# Side-chain substitutions in a nanobody against a DUF3846 protein

Target, a DUF3846 domain-containing protein from Eubacteriales: MNVLIVEPGVEPYEAEIDGSLASMQAIVGGRIEAAYPYDDPVAIVCNDEGMMNGMELNRKISSHSVIAGPFFVCGLGKEDFVSLPPDLMEKYKAKFHDAHQFAIINDKVMAFPVPPRPHGPEGDLGQKPKPTKGHDDR

Starting binder, a nanobody: QVQLVESGGGLVQAGDSLRLSCAASGRSLSISLDGWFRQAPGKERERVASISSLIFITDYADSVKGRFTISRDNAKRTLYLQMNTLKPEDTAVYYCAARFGPDNIYWGQGTQVTVSS

The target's site combines hydrophobic residues, including L21, M24, I32, I61, I67 and F81, with acidic ones such as E33, D39, E79 and D80. The nanobody starts with all three binding loops engaged: CDR1 at target Y36 and F81, CDR2 around target A35 and H64, and CDR3 at target Y36, D39 and the L76–D80 loop. Numbering is sequential along each chain, without an antibody scheme.

All structures and binding effects here come from computation, not measurement.

Step 1. Q: What does L29->Y do in the binder's CDR1? A: The modelled interaction gets stronger. Leucine only grazes the target, whereas tyrosine settles against target L21, M24, I32 and F81. The larger ring probably fills space in this hydrophobic patch that leucine leaves open. Y29 joins the running best.

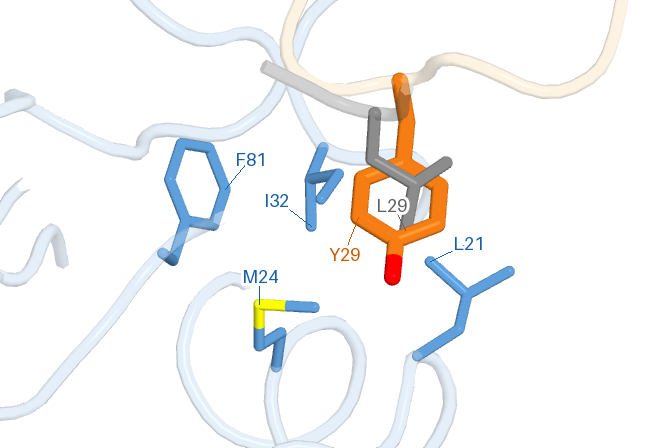
L29->Y, with the old side chain in gray, the new one in orange, and target L21, M24, I32 and F81 in blue. The close-ups each come from a single predicted structure, whose polar contacts are dashed; the description keeps to bonds found in a majority of the models.

Step 2. Q: How do F56->Y in CDR2 and P102->L in CDR3 fare together? A: The pair ranks worse and is dropped. Beforehand, F56 has no stable contact and P102 rests against target D39. The variant cannot be placed reliably on the target, so this step cannot show which substitution is responsible.

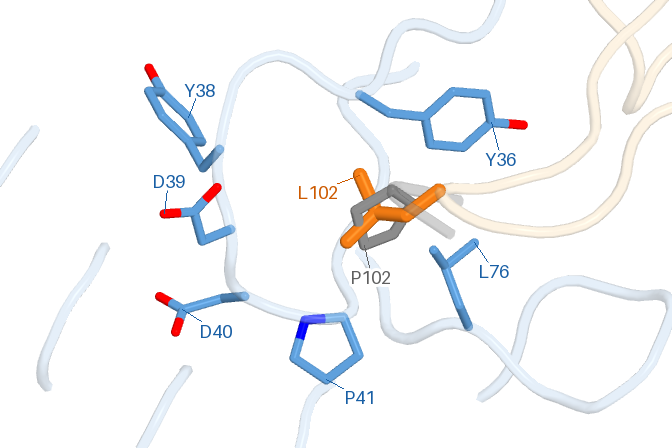
P102->L shown with target Y36, Y38, D39, D40, P41 and L76.

Step 3. Q: What about S53->A with F56->G, both in CDR2? A: The ranking is about the same, and neither is kept. Position 53 trades a hydrogen bond to target E33 for packing against target A35, while position 56 stays unengaged. Binder L54 gains a backbone hydrogen bond to target E33 but loses target I61, so the changes may cancel out.

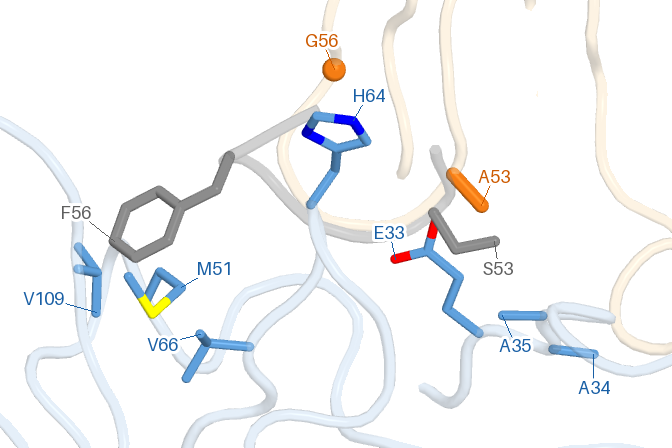
S53->A and F56->G shown with target residues including E33, A35, H64 and V66.

Step 4. Q: What happens with two acidic substitutions, S32->D in CDR1 and I57->E in CDR2? A: The predicted effect is neutral, leaving the running best unchanged. Aspartate lies against target Y36 as serine does. Glutamate gives up isoleucine's contact with target H64, which may therefore contribute little.

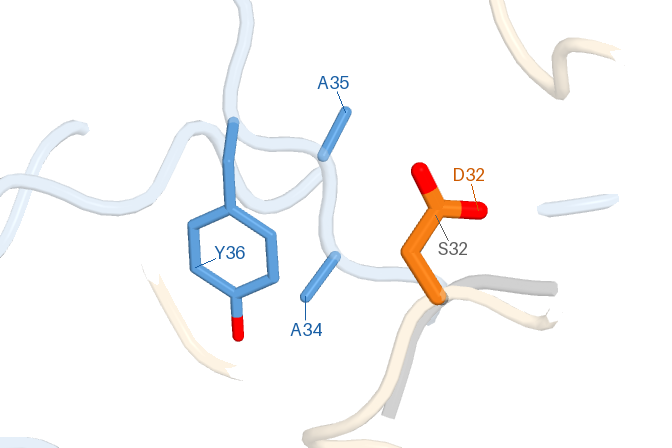
S32->D shown with target A34, A35 and Y36.

Step 5. Q: How does F56->L compare? A: It ranks about level and is not retained. Leucine reaches target V66 and V109, where phenylalanine has no consistent partner. An added hydrophobic contact does not automatically bring a predicted gain.

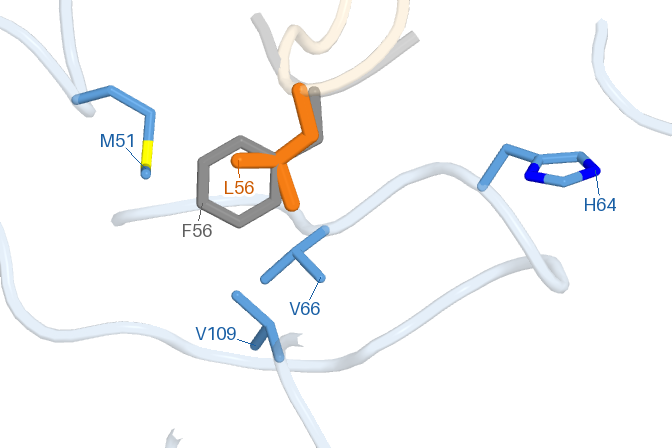
F56->L shown with target M51, H64, V66 and V109.

Step 6. Q: What follows from R99->F in CDR3? A: It is expected to reduce affinity, so R99 stays. Both side chains only brush target Y36, and the contacts do not explain the difference.

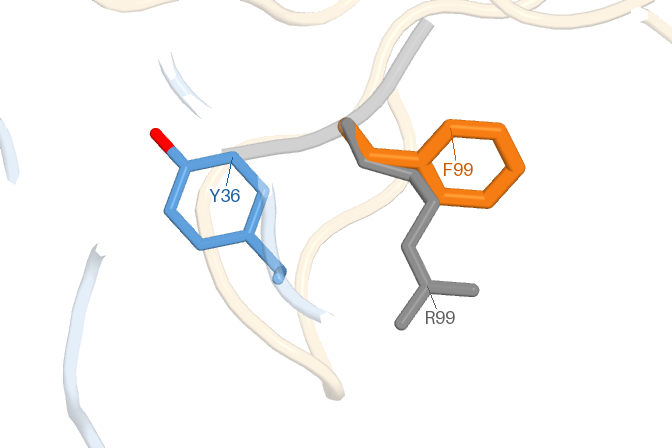
R99->F shown with target Y36.

Step 7. Q: What does a ring do in CDR2, through S53->Y? A: The modelled interaction hardly changes, and serine remains. Tyrosine replaces the hydrogen bond to target E33 with packing against target E33 and A35, while binder L54 loses touch with target I61. There appears to be room for bulk here, but no net reward.

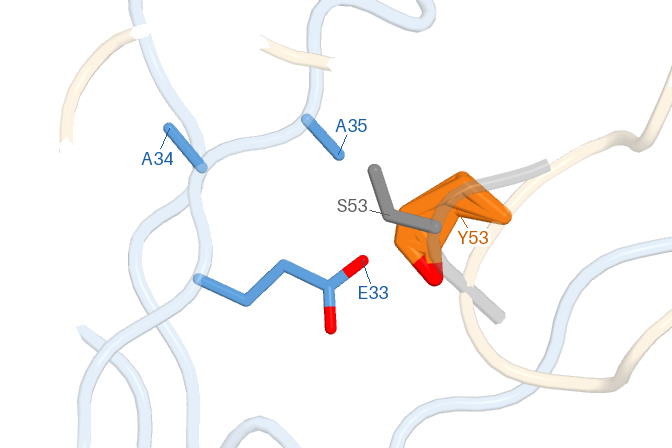
S53->Y shown with target E33, A34 and A35.

Step 8. Q: And the more conservative S53->T? A: This also ranks about the same and is set aside. Threonine touches target E33 without serine's hydrogen bond. Together with the alanine and tyrosine variants, this suggests that the bond is dispensable.

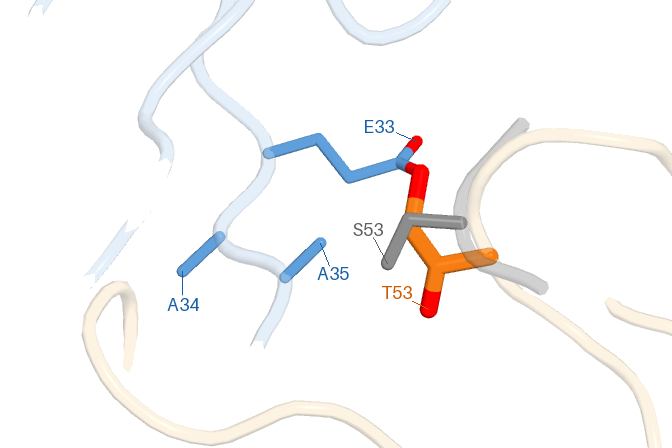
S53->T shown with target E33, A34 and A35.

Step 9. Q: What does P102->L do on its own? A: It brings a large predicted loss, so proline stays. P102 sits against target D39, while the leucine variant yields no trustworthy binding geometry. Proline restricts the backbone and may hold CDR3 in a shape that fits the site. That could also account for step 2.

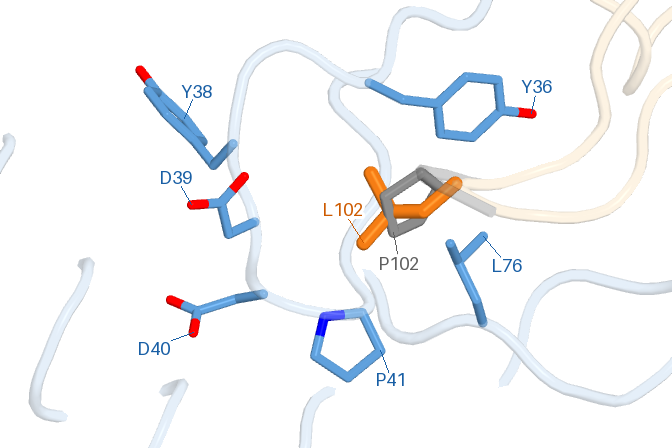
P102->L shown with target Y36, Y38, D39, D40, P41 and L76.

Step 10. Q: How does S30->N fare in CDR1? A: Predicted binding is essentially unchanged, and the substitution is not adopted. Asparagine preserves the backbone hydrogen bond to target Y36 and the contact with target F81, and adds a hydrogen bond to the backbone of target E79. That bond may only repay the cost of stripping water from the amide.

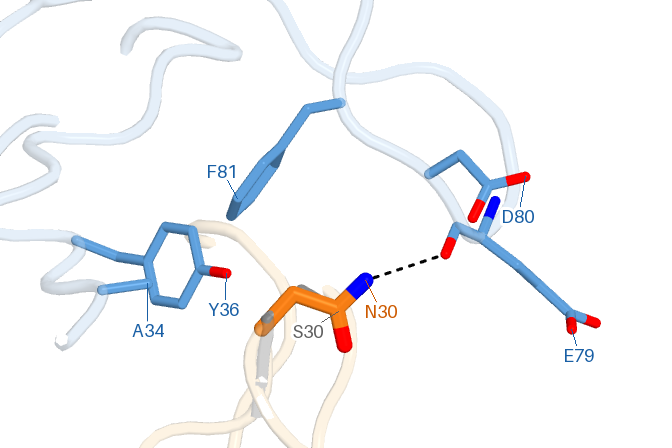
S30->N shown with target A34, Y36, E79, D80 and F81.

Step 11. Q: What is the effect of F100->N in CDR3? A: The modelled interaction gets weaker, and F100 is retained. Phenylalanine spreads across target L76, K78, E79, D80 and F81, whereas asparagine offers only a hydrogen bond to the backbone of target K78. Binder N74 also loses its bond to the backbone of target D48. A small polar group seems a poor replacement for broad packing.

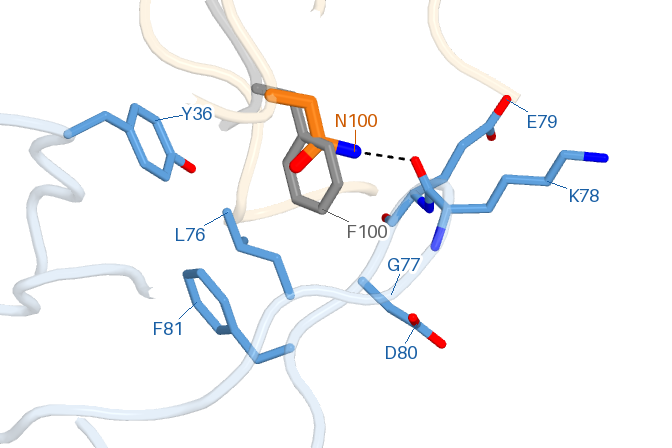
F100->N shown with target Y36 and the L76–F81 loop.

Step 12. Q: What if that position stays hydrophobic, with F100->I? A: The predicted effect is negative, so the running best stands. Of the ring's partners, isoleucine keeps only target E79. New hydrogen bonds to that residue from binder S30 and Y106 do not compensate. The ring's size and flat shape probably matter beyond hydrophobicity alone.

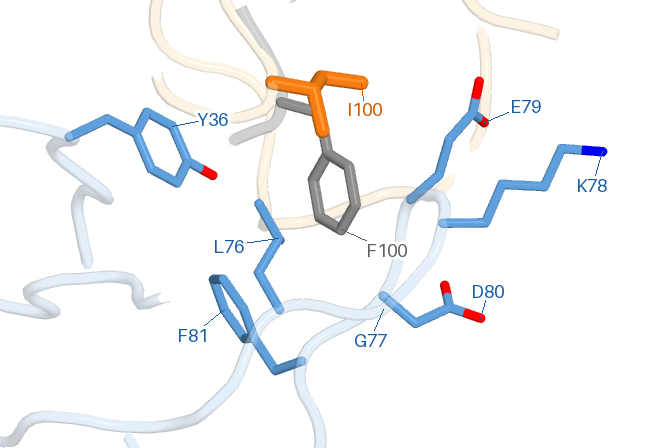
F100->I shown with target Y36 and the L76–F81 loop.

Step 13. Q: What comes of pairing S30->L with S53->A? A: The pair is expected to enhance affinity, and both enter the running best. L30 keeps the backbone bond to target Y36 and presents a larger nonpolar surface to target F81. A53 exchanges the bond to target E33 for contact with target A35. Elsewhere, binder R99 gains a hydrogen bond to the backbone of target Y36, and binder R72 loses its salt bridge to target E33. The neutral results at position 53 make leucine a plausible contributor, but no variant isolates it.

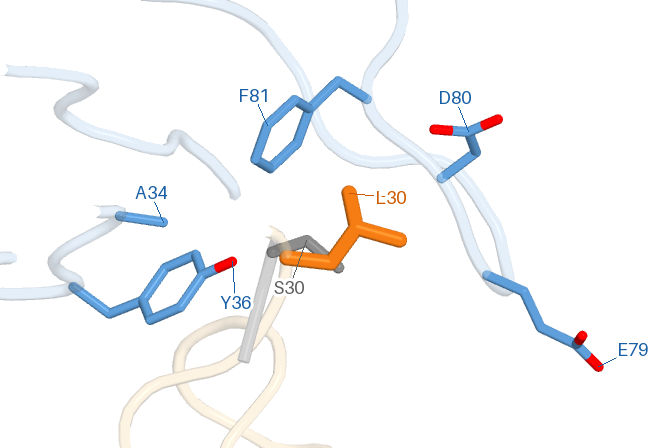
S30->L shown with target A34, Y36, E79, D80 and F81.

Step 14. Q: How does I55->S play out in CDR2? A: It ranks better and is carried forward. Isoleucine lies against target H64 and S65, while serine only skims that histidine. In the framework, binder N74 gains a backbone hydrogen bond to target R31, although binder R77 also comes near that residue's like charge. The smaller side chain may let the nanobody settle differently, but the local contacts alone do not explain the result.

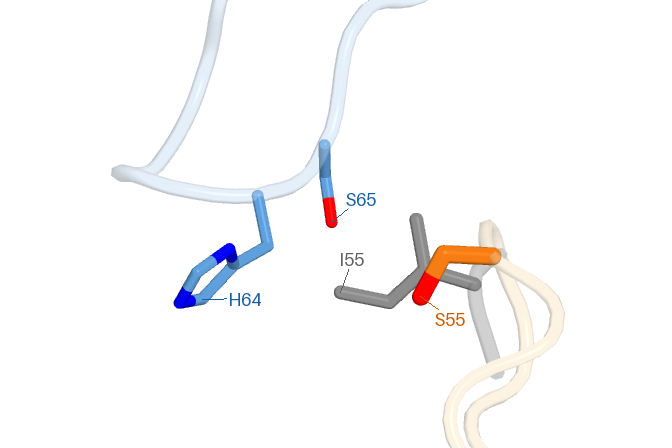
I55->S shown with target H64 and S65.

Step 15. Q: What does a positive charge do in CDR1, through L30->K? A: The result is a predicted loss, and L30 stays. Lysine keeps the backbone bond to target Y36 and the packing against target D80 and F81, and even forms a salt bridge with that aspartate. Partly burying a charge beside an aromatic ring may cost more than the bridge returns.

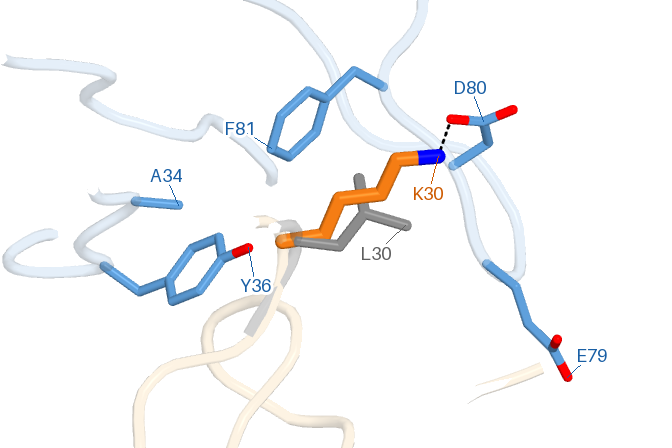
L30->K shown with target A34, Y36, E79, D80 and F81.

Step 16. Q: What does a negative charge do in CDR2, through S52->E? A: The predicted effect is positive, and E52 joins the running best. Serine has no lasting contact, and glutamate only just reaches target S65, while binder S55 now rests against target H64. A subtle adjustment of the loop is possible, though the contacts give no firm explanation.

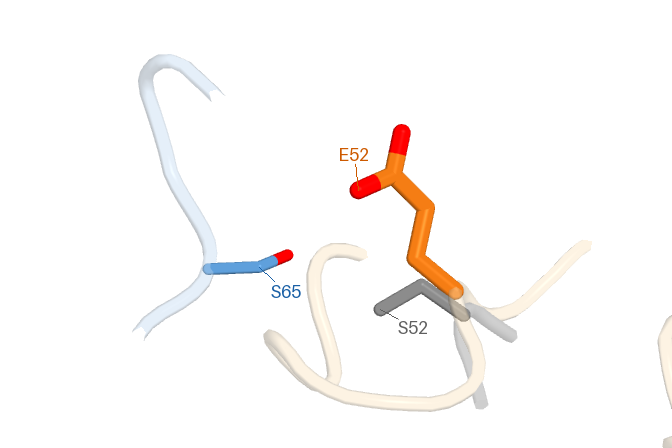
S52->E shown with target S65.

The best design overall carries L29->Y, S30->L, S52->E, S53->A and I55->S. It ranks far better than the start, and its interface is predicted with confidence.

Its sequence: QVQLVESGGGLVQAGDSLRLSCAASGRSYLISLDGWFRQAPGKERERVASIEALSFITDYADSVKGRFTISRDNAKRTLYLQMNTLKPEDTAVYYCAARFGPDNIYWGQGTQVTVSS

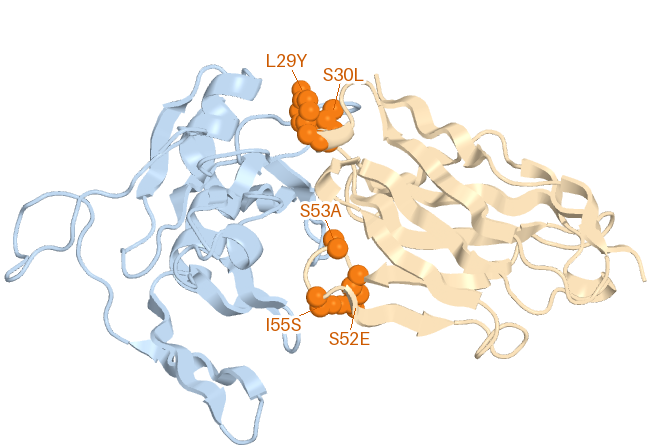
The whole final complex, with the target in pale blue, the binder in pale orange and the substituted side chains as orange spheres.

So what does this target want from a binder? In CDR1, the predictions favor a large aromatic side chain at position 29, against target L21, M24 and I32. Next to it they favor leucine at 30, introduced alongside A53, covering target F81 while its backbone bonds to target Y36. In CDR3, they favor keeping R99 at target Y36, the F100 ring across target L76 and E79–F81, and P102 beside target D39 and D40.

In CDR2, the predictions prefer glutamate at 52 and a small serine at 55, possibly for indirect reasons, while positions 53 and 56 tolerate varied side chains. Binder L54 lies against target A35, I61, S65 and I67, and framework residues N74, A75 and R77 form hydrogen bonds along target R31–E33, though none of these positions is tested by substitution.

The changes to avoid, by these predictions, are leucine at binder position 102, asparagine or isoleucine at 100, phenylalanine at 99 and lysine at 30. Despite the site's many acidic residues, the models favor well-fitted packing around its hydrophobic ones, and an extra hydrogen bond or salt bridge is no guarantee of a predicted gain.